Student: An exposed phenylalanine sits beside a glutamate on the sheet of this target, an ACT domain-containing protein from a Chloroflexota bacterium.

The target sequence is: MLVTRHHDRPGVVGTVGTVLADAGVNISSLELSRLSAAGEAMMFVSVDQPVPAPALERLRADPAIVEASMVELPYRE

The starting minibinder, 70 residues long, is: STVEERALAFKNVVGQGASVTHARMILMNLRARVDRLLAERSEENEALIEEGEELFDKREDIFEDYAANN

Modelled complex:
């Protein structure tokens, strides 16, 4: 799972989608979460493979993206 | 479940040394999802929940009556 914290502005979902597509990573699901009126939002992106480090660095380099984390889930029991 | 996934996300980003803000916003999302489930249950099932609790309370009173009379 990719977790992003970003400024709540148009085009951030498109940026994440483009970076992941360029890295050959498929998105299984995406949740956009607004937690306050403070102008920041969080995105929870389920992916079918680990996001490569270069792609993660491209995300972190985008001015709208404040922080990004990769979370490995034990997907099944 | 999504709640379980958010709990794991919180624990993992803390273990990775993510910022306090990052971890806190994951925890806020987890709380909001739990609260939404409870609110939806209350809105749709409130009458059923109240009926069940009332029957349960009535059962206790009935059993006390039964014990006093028998």
């Amino acid at each position: 799972m990719l977790v992003t914290r970003h400024h709540d502005r148009p085009g951030v979902v498109g940026t994440v989608g483009t970076v992941l597509a360029d890295a050959g990573v498929n998105i299984s699901s995406l949740e956009l979460s607004r937690l306050s009126a403070a102008g920041e939002a969080m995105m929870f992106v389920s992916v079918d493979q680990p996001v490569p480090a270069p792609a993660l660095e491209r995300l972190r380099a985008d001015p709208a993206i404040v922080e990004a984390s990769m979370v490995e889930l034990p997907y099944r029991e | 479940s999504t709640v379980e996934e958010r709990a794991l996300a919180f624990k993992n980003v803390v273990g990775q040394g993510a910022s306090v803000t990052h971890a806190r916003m994951i925890l806020m999302n987890l709380r909001a999802r739990v609260d939404r489930l409870l609110a939806e249950r209350s809105e749709e099932n409130e009458a059923l929940i109240e009926e069940g609790e009332e029957l349960f309370d009535k059962r206790e009173d009935i059993f006390e009556d039964y014990a006093a009379n028998n």

How do they meet?

Tutor: The structures are predictions, and every binding outcome is computed from them rather than measured. The binder's first helix lies along target M70 to P74, while its second covers target V3, R5, L35 and M42. Both reach that phenylalanine and glutamate, F44 and E31. The starting design is our first running best.

Student: Does R6K in the binder leave binding intact?

Tutor: No, it greatly impairs predicted binding. R6, on the first helix, forms a salt bridge with target E31 and rests against target F44. Lysine keeps the charge, yet the model cannot place this design with confidence. Arginine's reach or broader hydrogen bonding may matter in this sequence.

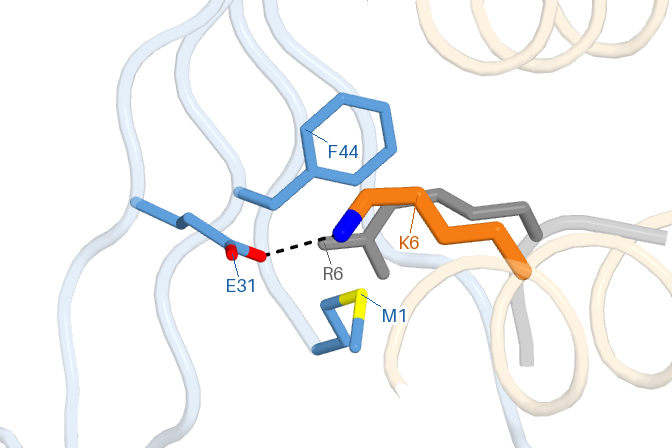
Binder R6K, with the old side chain gray, the new one orange, and target M1, E31 and F44 blue. Dashes in these pictures mark polar contacts in a single prediction; the text counts only contacts that most of the models share.

Student: Do R6L, Q16R and I26L together make the binder stick better?

Tutor: No, predicted binding is far worse, with no reliable docking. Leucine cannot replace R6's salt bridge. In the running best, Q16 also hydrogen bonds to the backbone of target M70, and I26 sits against target V3, M42 and F44. Any of the substitutions could be responsible.

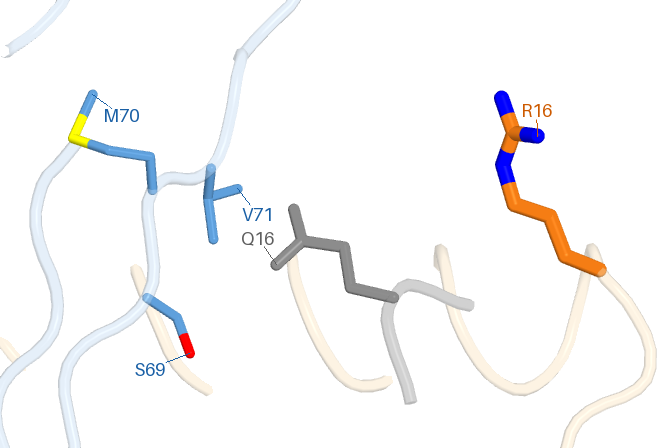
Binder Q16R, laid onto the earlier pose, beside target S69, M70 and V71.

Student: Would R6L and Q16R with H22I bind any differently from the running best?

Tutor: Yes, much more weakly in the prediction, which finds no convincing arrangement. H22, on the second helix, touches target V3, M42 and E67 and hydrogen bonds to target S69. Isoleucine cannot make that bond, but its effect is tangled with the other substitutions.

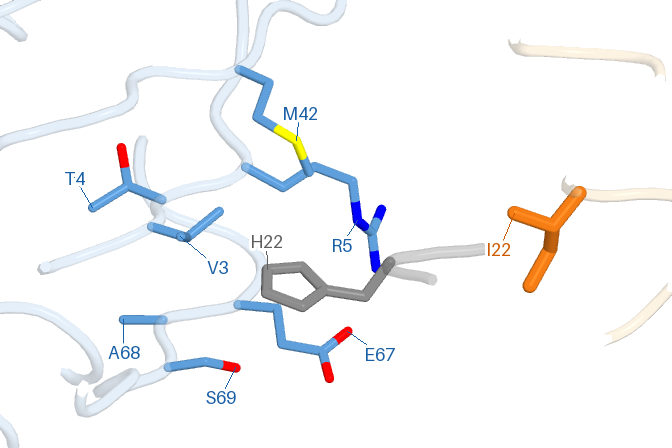
Binder H22I, overlaid on the earlier pose, near target V3, M42, E67 and S69.

Student: True or false: the design with E5Y, A9M and Q16M binds less tightly than the running best.

Tutor: True, it is predicted to bind far less tightly. Along the first helix, E5 touches target L73, A9 meets target V71, and Q16 bonds to target M70. Added bulk or the loss of glutamine's amide might hurt, though no dependable structure is available to decide.

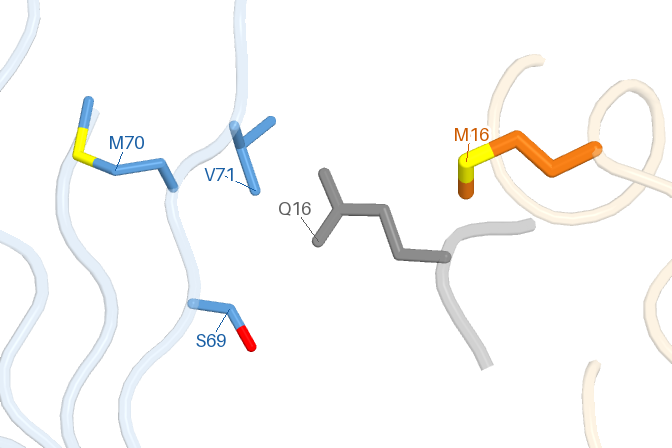
Binder Q16M, placed on the earlier pose, with target S69, M70 and V71.

Student: My colleague thinks a design with A9V, H22K and R33Y binds more poorly. Is that so?

Tutor: Yes, the prediction is far poorer, and the binder's placement is uncertain. Tyrosine cannot keep R33's salt bridge to target E31. Valine adds branching beside target V71, and lysine brings charge toward target V3 and M42. Each is a plausible cost.

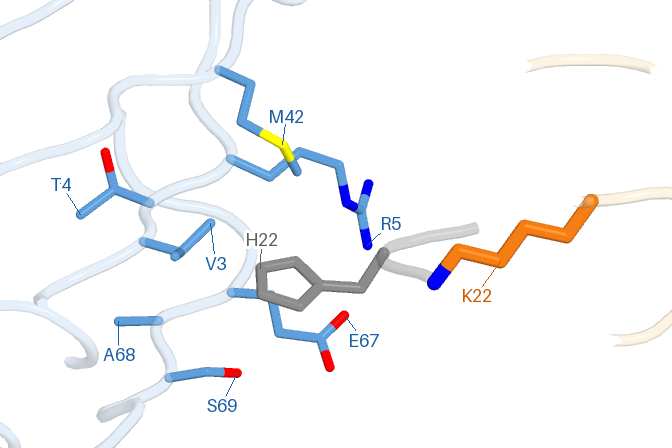
Binder H22K, laid onto the earlier pose, near target V3, R5, M42 and E67.

Student: Do N12I, Q16W and M25W leave binding intact?

Tutor: No, modelled binding falls sharply, and no trustworthy complex emerges. N12 lies against target V71, Q16 bonds to target M70, and M25 fits among target R5, L35, A41 and M42. Rigid tryptophans may fit poorly where flexible side chains sit, but this design isolates neither.

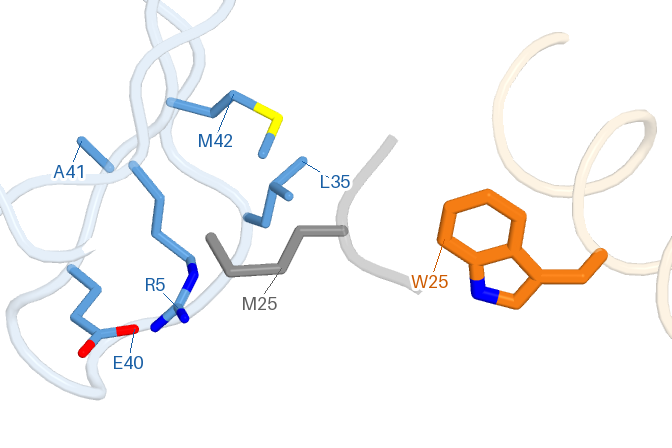
Binder M25W, overlaid on the earlier pose, among target R5, L35, A41 and M42.

Student: Does H22F make the binder stick better?

Tutor: Yes, it greatly improves predicted binding. Phenylalanine gives up the hydrogen bond to target S69 but still touches it, keeps target V3, M42 and E67, and adds target T4 and R5. Binder Q16 now hydrogen bonds to that serine. A nonpolar ring probably suits this patch better, with glutamine satisfying the hydroxyl. H22F is carried forward in the new running best.

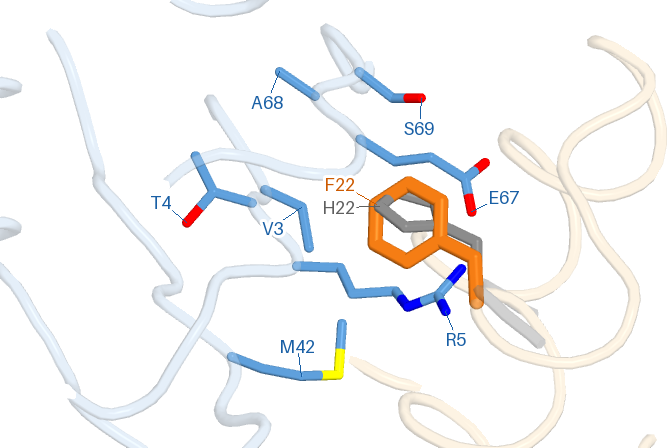
Binder H22F among target V3, T4, R5, M42, E67 and S69.

Student: Would adding R6N, N12D and R33S change binding?

Tutor: Yes, it is expected to be much weaker, with no reliable placement. The arginines that pair with target E31 both become short and neutral, while aspartate puts a charge beside hydrophobic target V71. Either could hurt.

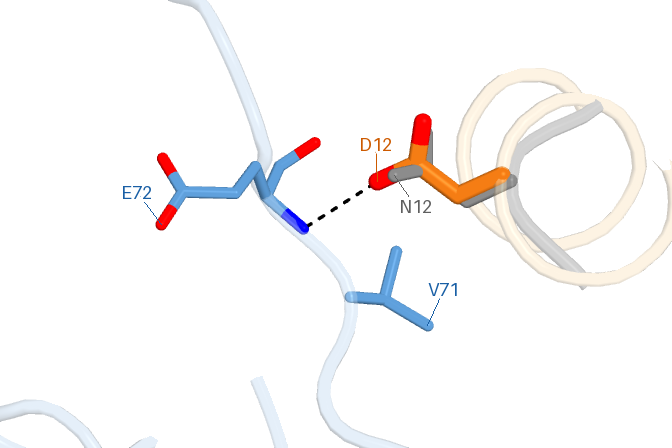
Binder N12D beside target V71 and E72.

Student: True or false: R6F, N12M and N29D together loosen binding.

Tutor: True, by a large predicted margin, and the docking is uncertain. N29 hydrogen bonds to target E31 and S33, and aspartate may repel that glutamate just as R6F removes its positive partner. N12M also alters the contact with target V71, so the cause stays open.

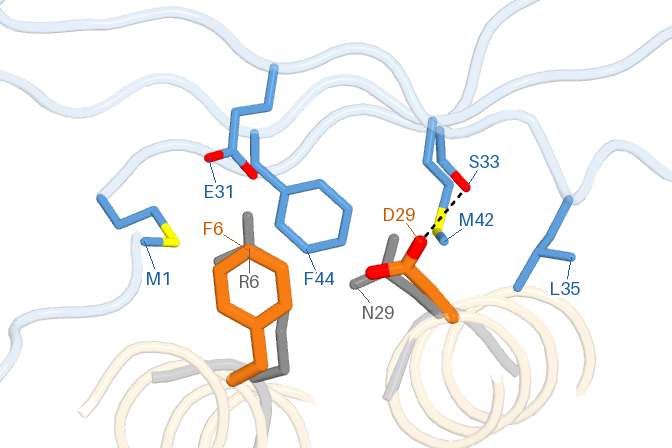
Binder N29D and R6F with target E31, S33, L35 and F44.

Student: Is it true, as my colleague suspects, that E5F, R6K and R33F give poorer binding?

Tutor: Yes, it is predicted to be worse. F5 only grazes target M1 and L73, whereas E5 rests on that leucine. K6 keeps the salt bridge to target E31 but misses target F44, and F33 loses its bridge without finding a lasting partner. Binder F22 also loses target M42 and S69, and I26 loses target F44, although N29 gains target M42.

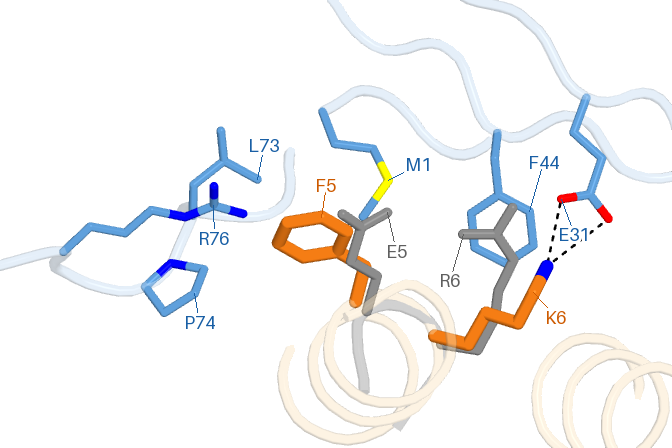
Binder E5F and R6K with target M1, E31, F44 and L73.

Student: Do R6K, L48E and E60K leave binding intact?

Tutor: Yes, and they improve it in the prediction. Here K6 retains both target E31 and F44. Binder S1 gains hydrogen bonds to target E31 while N29 and R33 let go of it; L8 gains target V71, and I26 loses target F44. Positions 48 and 60, on the third helix, have no persistent target contact before or after, so any effect of theirs is presumably indirect. All three substitutions join the running best.

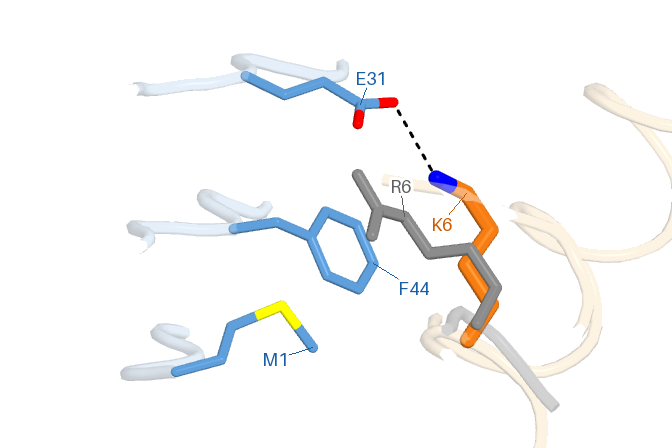
Binder R6K beside target M1, E31 and F44.

Student: Does R36F make this binder stick better?

Tutor: No, predicted binding is worse. Neither side chain at this second-helix position steadily touches the target. Binder L8 loses target V71, but the contacts do not explain why.

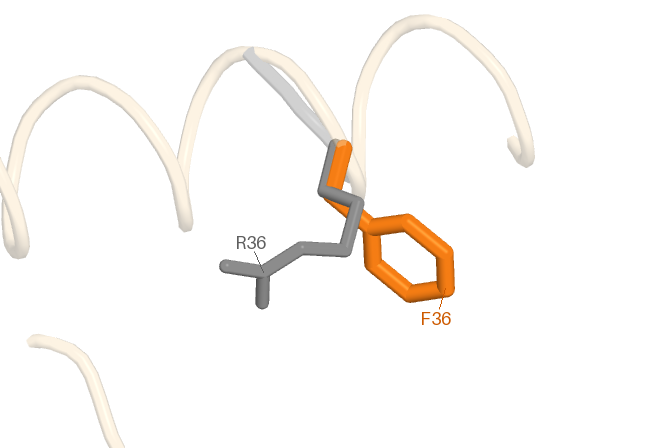
Binder R36F, with no target residue close enough to draw.

Student: Would going back with K6R make any difference?

Tutor: Yes, modelled binding is weaker. Arginine keeps the salt bridge to target E31 but lacks lysine's contact with target F44. Lysine itself therefore appears to help here, although it is costly in the starting design. The preference seems to depend on the rest of the binder.

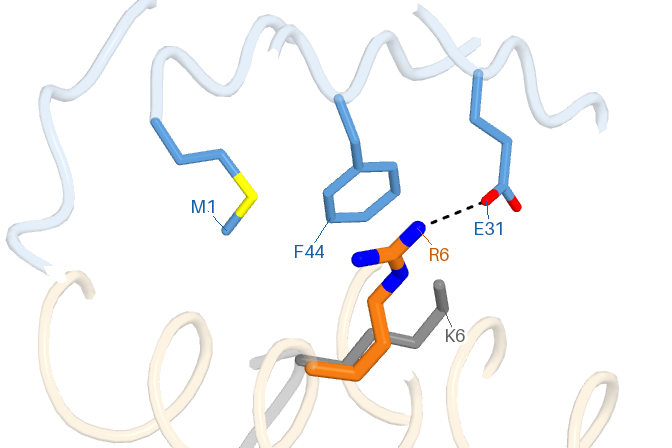
Binder K6R near target M1, E31 and F44.

Student: True or false: the design with E5M, F22R and N29I binds less tightly.

Tutor: True, far less tightly by prediction, with no credible complex. F22R replaces a broadly packed ring with a positive charge near target R5. N29I removes the amide that bonds to target S33, and E5M changes the residue against target L73. Their effects cannot be separated.

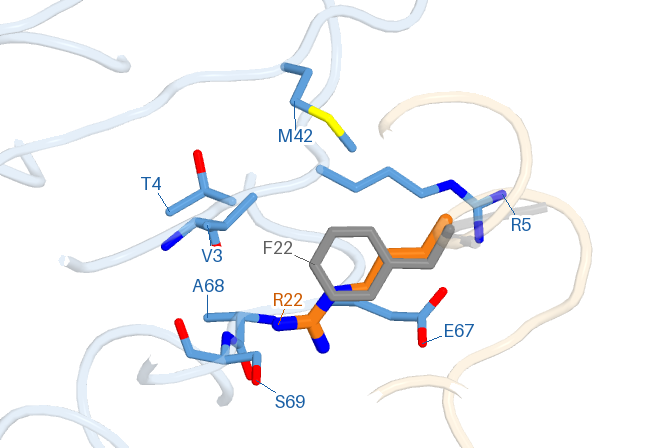
Binder F22R, laid onto the earlier pose, among target V3, R5, M42 and E67.

Student: My colleague expects I26W to bind more poorly. Does it?

Tutor: Yes, predicted binding is far poorer. I26 sits on the second helix against target V3 and M42. Tryptophan is also hydrophobic but probably too large for that space, an inference the uncertain docking cannot confirm.

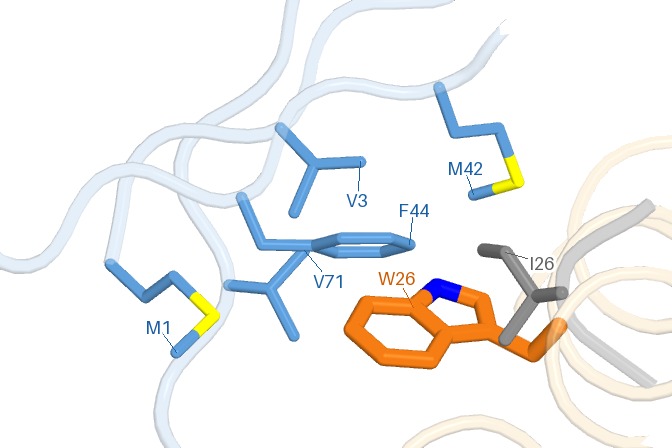
Binder I26W with target V3, M42, F44 and V71.

Student: Does binding survive K6M, M25I and N29L?

Tutor: No, it is severely impaired in the model, which finds no dependable arrangement. The substitutions remove K6's charge at target E31 and N29's hydrogen bond to target S33, and shorten M25 where it reaches target R5, S36 and E40 to M42. This region may need polar partners as well as packing.

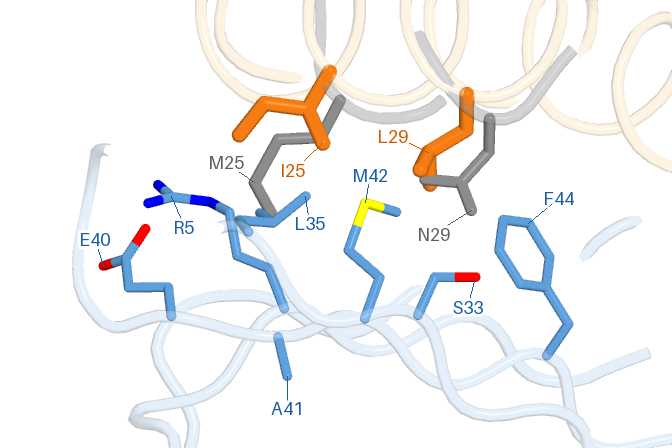
Binder M25I and N29L among target R5, S33, L35, M42 and F44.

Student: Do L8K, V13F and F22Y make the binder stick better?

Tutor: No, predicted binding is far worse, and the placement is doubtful. Lysine brings charge to L8's nonpolar contact with target V71, L73 and P74. V13 only brushes target S69, but phenylalanine may crowd it, and tyrosine adds a hydroxyl to a closely surrounded ring. No single cause is established.

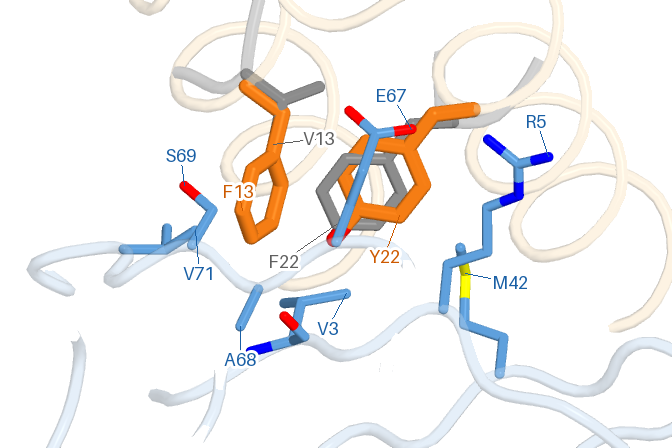
Binder F22Y and V13F, overlaid on the earlier pose, near target V3, M42, S69 and V71.

Student: Would F22W alone bind any differently from the running best?

Tutor: Yes, it is predicted to bind much more weakly. Tryptophan still touches target V3 to R5 and E67 to S69, but loses target M42. The larger ring probably sits less snugly, though that loss may not explain so large a drop.

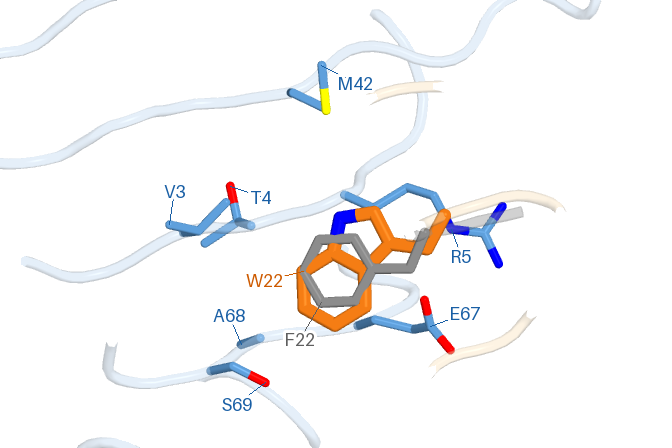
Binder F22W among target V3, R5, M42, E67 and S69.

Student: Which design is best overall?

Tutor: The one carrying R6K, H22F, L48E and E60K. It is predicted to bind far better than the start, with a confidently modelled interface.

Its sequence is: STVEEKALAFKNVVGQGASVTFARMILMNLRARVDRLLAERSEENEAEIEEGEELFDKRKDIFEDYAANN

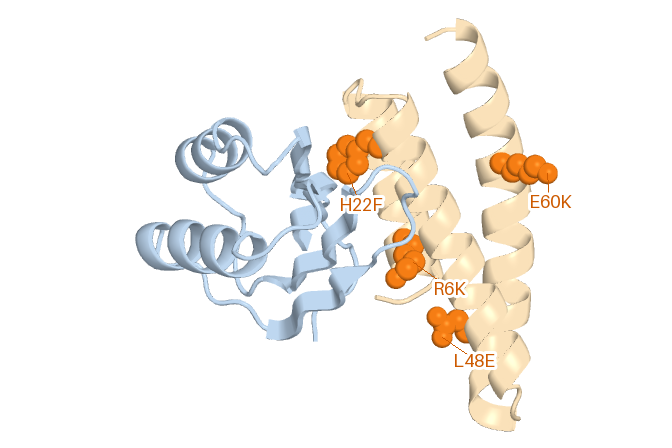
The final complex, with the target pale blue, the binder pale orange, and side chains that differ from the start as orange spheres.

Student: What does this target want from a binder?

Tutor: The predictions favor phenylalanine at binder position 22, against target V3, R5 and M42, over either histidine or tryptophan. Beside it they favor a compact hydrophobic residue like I26. Position 6 does best with a positive side chain reaching both target E31 and F44, which in the final sequence means lysine.

The favored design also keeps flexible M25 on the sheet, nonpolar L8 and small A9 against target V71, and the amides of Q16 and N29 for hydrogen bonds to target S69, M70 and S33. Those preferences are less certain, since they rest on combined substitutions. The predictions argue against tryptophan at 22 or 26 and, more tentatively, against putting charge on the nonpolar contacts or stripping away the polar partners of target E31 and S33.